Designing a minibinder against a phage transglycosylase

The target was a transglycosylase, or possibly one domain of it, from an unclassified member of the Caudoviricetes, the tailed phages.

Target sequence: MKRVKKTKLMTKKKNKLNNQPKKESTQTFKVNCDHCEHKFDLTSKQIISKHIEKGVEWRFFECPKCHYRFTTYVGNKEIENLIRFRNTCRAKMKQELQKGAAANQNTYHSYRIQDEQAGHKISGLMAKLKKEINIEKREKEWVSI

Its site combined strands bearing F29, L42, F61 and T72 with helices rich in basic residues, including R86, R90, K94, R112 and K130. The binder was a helical protein of 63 residues.

Starting binder: MSKEELFKIAKEFLAYDYIGDILIRQALKSAKSEDEFYQLLAFVFGEDYEDVKDFFEEREKER

Predicted structure:
């Protein structure tokens, strides 16, 4: 049985401001640089987004010691559309699970497959895009010797 | 959930590759709870915390 958190759209809206942590404000993440072994604290302000030709967005953070850039996202319009499609699939899966024992397993499975297939497409498109923009050169652009 | 399960689910969420294995592993090592892990994933990869949390909870229900 699952207790239903399922009444929950209204509860979630009501509680959104009161119970949610302020995750956007001050979170830090301790990182070991895989390039030079330097240890540093990463904040969301250090995630940089650049737009490159052909509508490509590249997000990364930079090691403060060696200046190697660690990519966290590369995308274009097609990848963004697939991400939105995945979000739709995930919302449908969540709605189905919220039905508990009444859930339709075929409906859930269909959306799960579609989400997985879209993920595979994104992975292939990202790999191709990284080659097209020469991501490896960009990641090393400012590396100190 | 185990660290292996969390890692697998994180790779499914982020889209099937390769960008973040080391960062996911560092987040698993740094997090003191599953909820903190969701927060770190959302932060590092620019995702919405609620979306991350919902995805992992959904997988947990499937077990």

Every structure and binding outcome here was computed rather than measured. Each mutant was built on the best design so far, called the baseline. Mutations always refer to the binder.

1. Y16S with R59N was predicted to bind worse. Binder Y16, in the loop after helix 1, had only grazed target S123, while R59 in helix 4 lay near the like-charged target R112. The mutant had no reliable pose, so removing that possible repulsion brought no visible benefit.

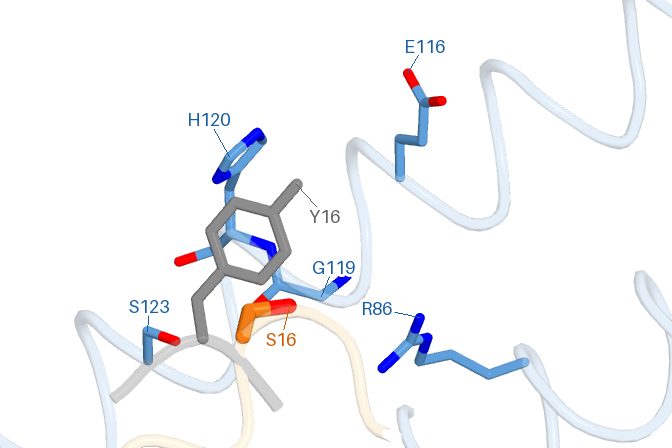
Y16S beside target R86, G119 and S123, with the old side chain gray, the new one orange and target residues blue. Here and below, any dashes link polar atoms that lie close in one sampled model; the text goes by what most predictions agree on, which may be fewer bonds.

2. F45M, K61Q and E62P gave a predicted loss. In helix 4, binder E62 had hydrogen-bonded to target Y108 and formed a salt bridge with R112; the other replaced residues made little contact. Proline can do neither and disrupts helices, which may explain why the mutant could not be placed confidently.

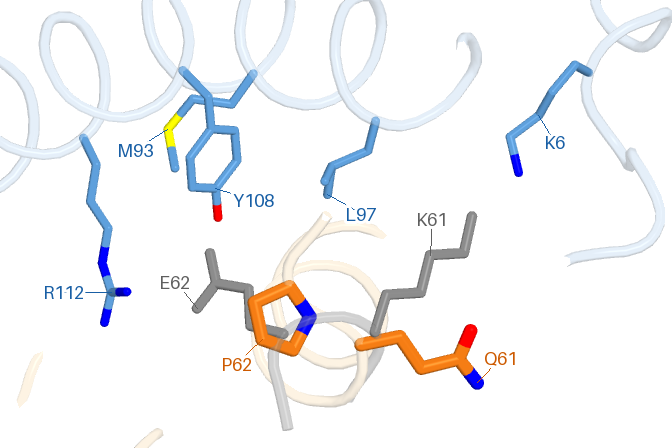
E62P and K61Q, overlaid on the earlier pose, near target L97, Y108 and R112.

3. With A15R and E50D, computed binding went down. Loop residue A15 had packed against target I122. Arginine gained a backbone hydrogen bond to target S123 but brought its positive charge close to R86, while the shorter D50 in helix 4 lost the salt bridge to target K12. Either cost could have mattered.

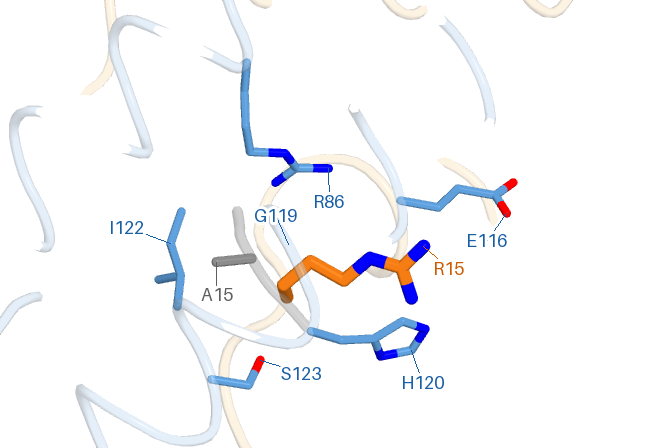
A15R among target R86, G119, I122 and S123.

4. E12W, I22R and F43Y left predicted binding about the same. In helix 1, W12 kept the backbone hydrogen bond to target R86 and added contacts with R112, D115 and E116. Binder R22 formed a salt bridge with target D34, and Y43 hydrogen-bonded to the backbone of target L42 and S44. These additions brought no net gain, and the baseline stayed.

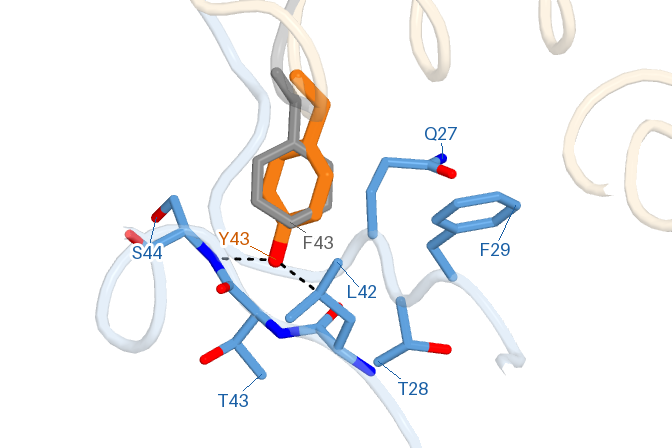
F43Y beside target F29, L42, T43 and S44.

5. The mutant carrying Q39L, F43S and F55D was inferior by the score. It removed a hydrogen bond to target Q27 and two aromatic rings, one from helix 3 against target F29 and L42, the other from helix 4 against target R90. With no dependable pose, the effects could not be separated.

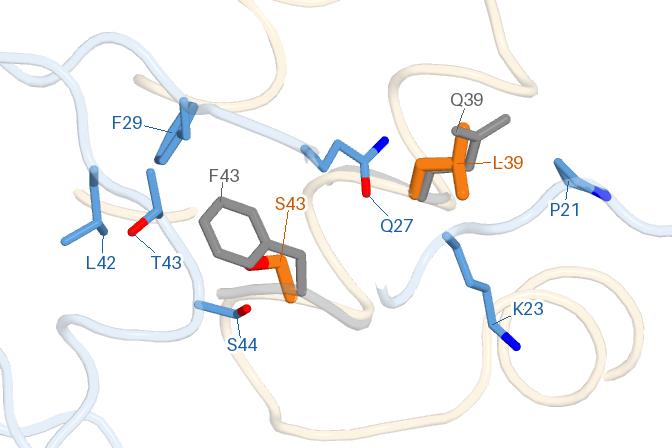
F43S and Q39L, overlaid on the earlier pose, near target Q27, F29 and L42.

6. Q39Y with D48Y was predicted to bind worse. Tyrosines replaced the helix 3 glutamine that bonded to target Q27 and a loop aspartate with no steady partner. Losing that bond may have contributed, but the modelled placement was too uncertain to tell.

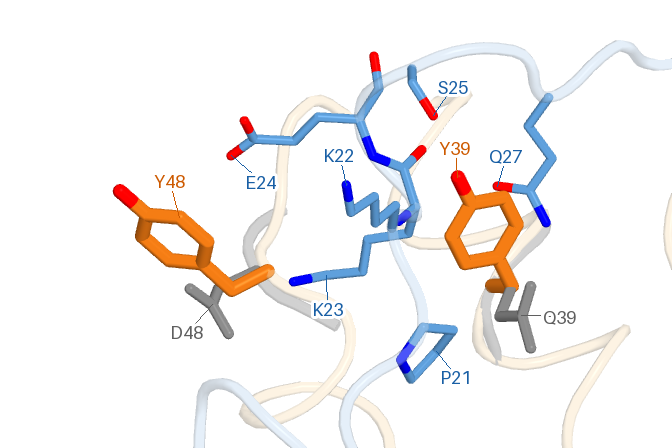
D48Y and Q39Y, overlaid on the earlier pose, near target K23, S25 and Q27.

7. E12R and F13K produced a large predicted loss. At the end of helix 1, the original residues had hydrogen-bonded through their backbone to target R86, and F13 also bonded to and packed on R90. No convincing pose emerged. Positive side chains were probably ill suited to these arginines.

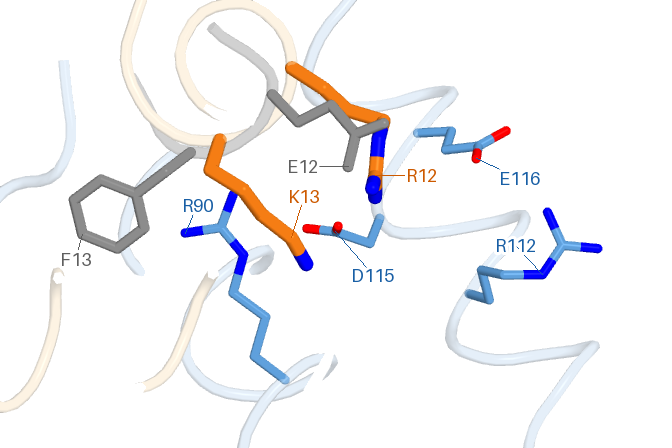
F13K and E12R near target R90, R112, D115 and E116.

8. Computed binding fell with D17L and R59W. Loop residue D17 had brushed target S123, and binder R59 had sat near target R112. Both became hydrophobic and the pose became unreliable, an outcome the sparse original contacts did not explain.

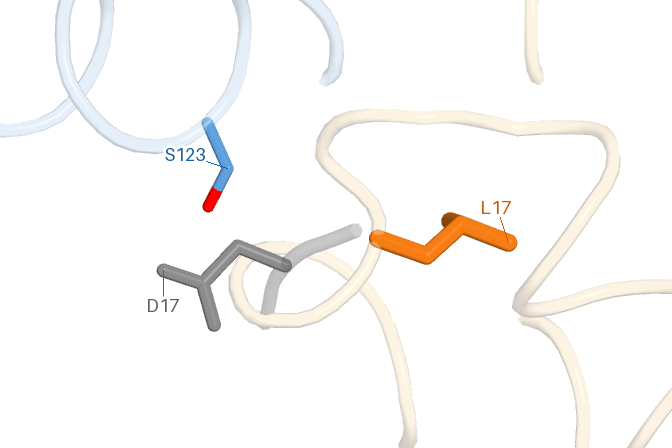
D17L, overlaid on the earlier pose, near target S123.

9. A27I, V44W and D48E made essentially no difference to predicted binding. In helix 2, I27 still packed on target F29, while W44 in helix 3 reached beyond F29 to target L42, T43, S44 and I47. However, the pose shifted, binder F43 left target F29 and L42, and Q39 lost its hydrogen bond. The extra bulk seemed merely to trade contacts, and was not kept.

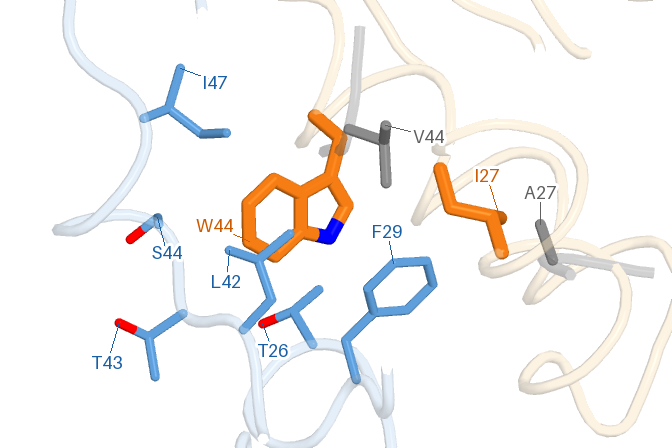
V44W and A27I beside target F29, L42 and I47.

10. A15E, A27E and G46R were predicted to bind far worse, with no trustworthy pose. The alanines had rested on target I122 and F29, whereas G46 had no regular contact. Placing carboxylates against these hydrophobic residues would mean stripping away their water, a plausible cause.

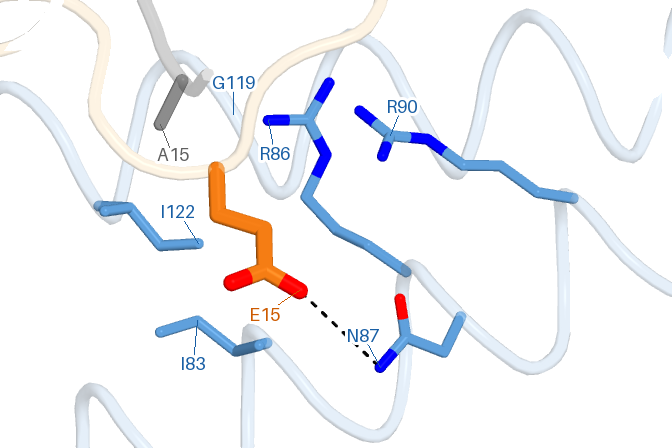
A15E near target I83, R86, R90 and I122.

11. Q39Y with V44S gave a predicted loss. These helix 3 mutations replaced the hydrogen-bond partner of target Q27 and put a small polar group where valine had met target F29. The pose was uncertain, and because Q39Y had also appeared in mutant 6, serine could not be singled out.

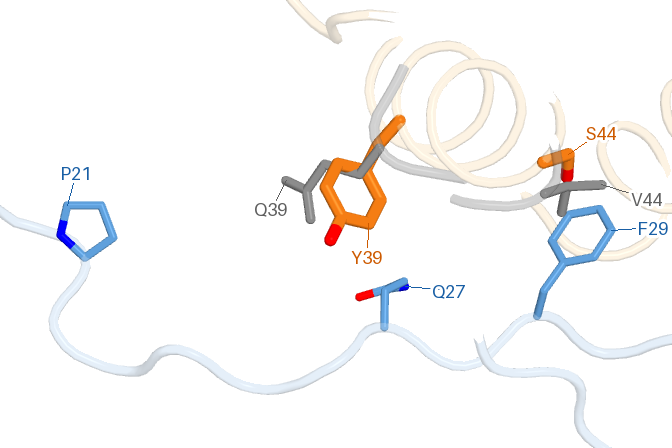
V44S and Q39Y near target P21, Q27 and F29.

12. With Y18G, A27L and V44I, computed binding went up sharply. L27 kept the contact with target F29, and I44 moved from F29 to target L42, although binder F43 lost packing on both. Y18 had lacked a steady partner and G18 only skimmed target K130, but neighboring binder D17 now packed on target S123 and A127 and made a backbone hydrogen bond to K130. Glycine may have let the loop settle while the larger aliphatic residues fitted the strands. No mutation was tested alone, and all three entered the new baseline.

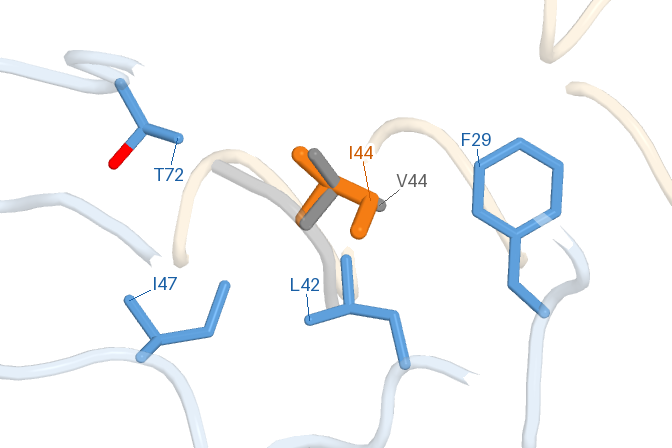
V44I among target F29, L42, I47 and T72.

13. F45L and E50P were far inferior by the score. In helix 3, F45 had packed on target T72, which leucine no longer steadily reached. Position 50 had no stable contact before or after, but proline may have distorted helix 4. The pose shifted, breaking the salt bridge from binder D17 to target K130 and parting binder L27 from target F29.

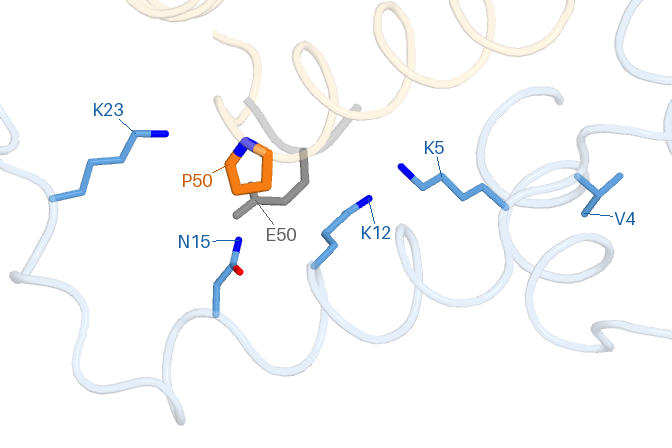
E50P near target K5, K12 and N15.

14. E58M and K61A, both in helix 4, brought a predicted gain. Glutamate had packed on target L97; methionine also reached target M10 and M93, a hydrophobic patch that probably suited a flexible, uncharged chain. A61 lightly touched the target's N-terminal region, where lysine had made no steady contact, and binder E62 gained packing on target R112. The pair was carried into the baseline, with the credit undivided.

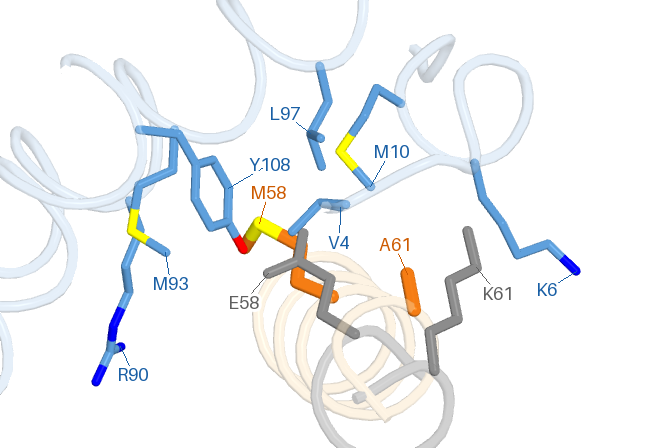
E58M and K61A near target V4, M10, M93 and L97.

15. G18A with F43L was predicted to bind worse. Leucine kept only target S44 from the phenylalanine's contacts with L42, T43 and S44. In the binder's loop, D17 lost packing on target S123 and A127, and I19 lost target T71. This fitted the idea that the loop favored glycine, though F43L could also have been responsible.

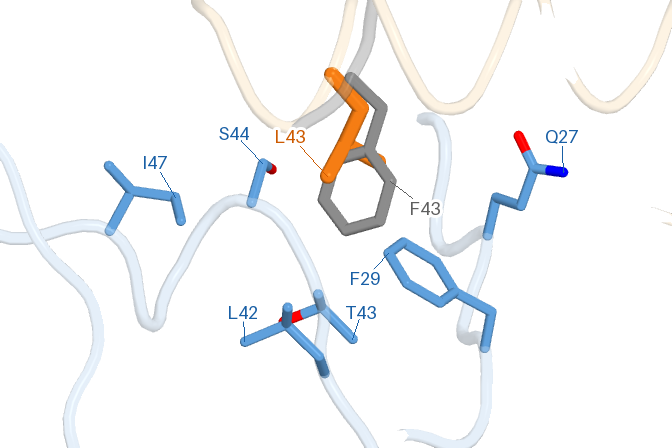
F43L beside target L42, T43 and S44.

16. Computed binding went down with F13Y and D17Q. Y13 still packed on target R90 but lost its backbone hydrogen bond to it. Neutral Q17 gave up the aspartate's salt bridge and backbone bond to target K130, and binder I19 also left K130. A loosened loop was a likely contributor.

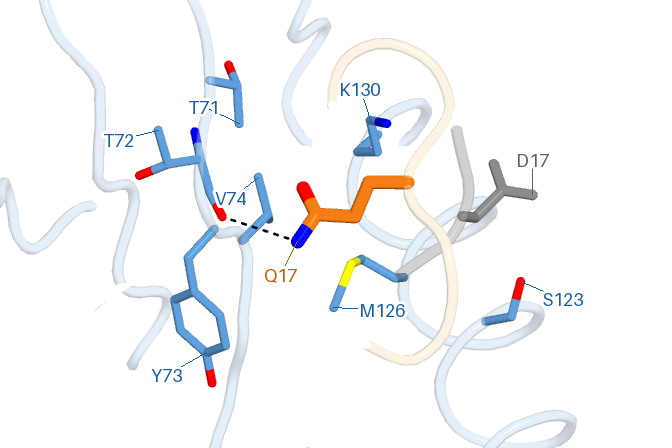
D17Q near target S123, M126 and K130.

17. D17T, F43L and M58L gave a predicted loss. T17 hydrogen-bonded to target S123 and K130 but could not form the salt bridge. L43 lost target L42 and T43, while L58 kept target M93 but exchanged M10 and L97 for R90, K94 and Y108. Any of these changes might have outweighed the new contacts.

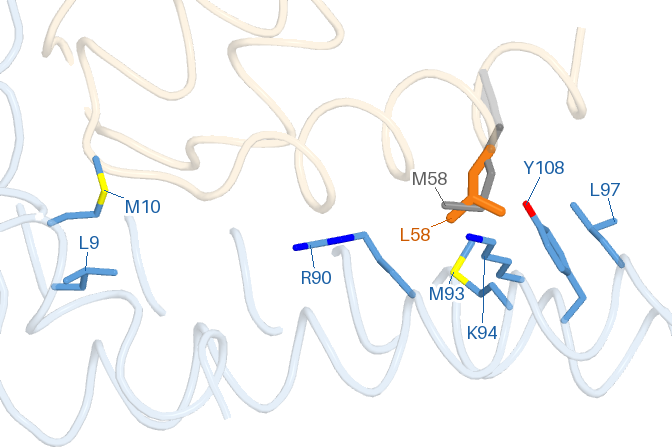
M58L among target M10, M93, K94, L97 and Y108.

18. L27Y and D51Y were predicted to bind much worse. Y27 packed on target V31 instead of F29, and Y51 in helix 4 made new hydrogen bonds to target N87 and R90. The pose shifted, costing binder F13 its bond to target R86 and Y16 its packing on target Y73. The bulky rings may have pushed the binder out of register.

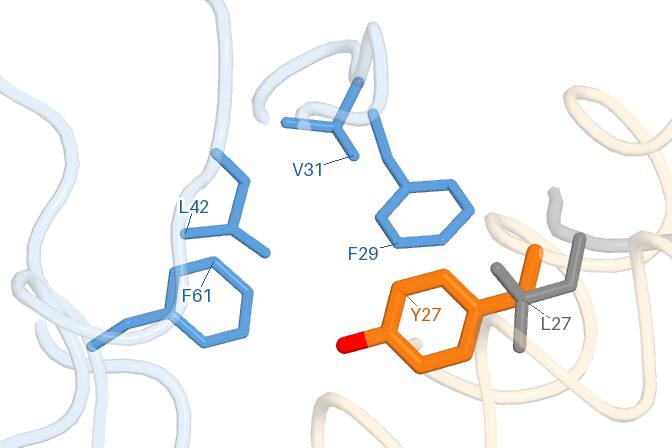
L27Y near target F29, V31, L42 and F61.

19. With E12Y, F43N and E50D, computed binding held level, and the baseline was unchanged. Y12 preserved the backbone bond to target R86, and D50 touched target K16. N43 exchanged the ring's packing for a hydrogen bond to target Q27, suggesting that position 43 did not strictly need an aromatic residue.

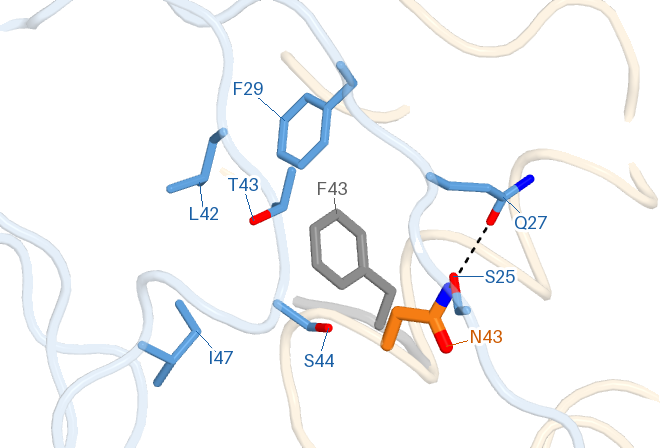
F43N near target Q27, L42, T43 and S44.

The best design was mutant 14, carrying Y18G, A27L, V44I, E58M and K61A. It had a confidently modelled interface and was predicted to bind far better than the start.

Final binder: MSKEELFKIAKEFLAYDGIGDILIRQLLKSAKSEDEFYQLLAFIFGEDYEDVKDFFEMREAER

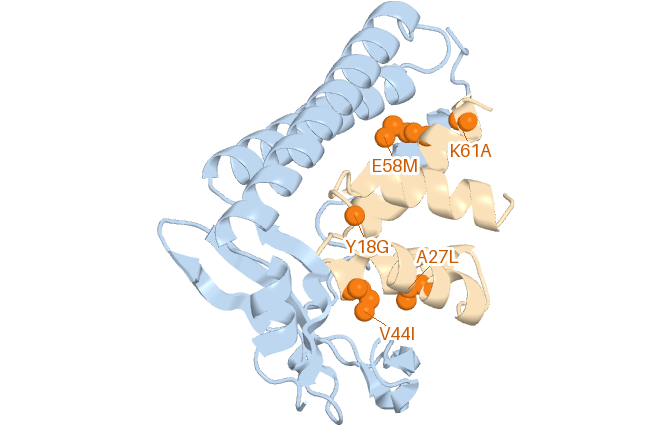
The final complex, with the target pale blue, the binder pale orange and side chains changed from the start shown as orange spheres.

Although mutations were only tested in groups, the predictions favored hydrophobic packing in two places. On the strands, medium aliphatic side chains at binder positions 27 and 44 met target F29 and L42, with binder F45 on target T72. On the helices, methionine at binder position 58 spanned target M10, M93 and L97, with alanine nearby at 61.

They also favored a binder loop with acidic D17 facing target K130, glycine at 18, and hydrophobic Y16 and I19 against target Y73 and M126. Worth retaining were binder F13 on target R86 and R90, Q39 on target Q27, and acidic E62 on target Y108 and R112. Binder position 12, which bonded through its backbone, tolerated aromatics, and position 43 tolerated tyrosine or asparagine, though mutants with leucine or serine there fared worse. The predictions argued against positive charge near target R86 and R90, charged residues at binder position 15, glutamate or tyrosine at 27, and proline in helix 4.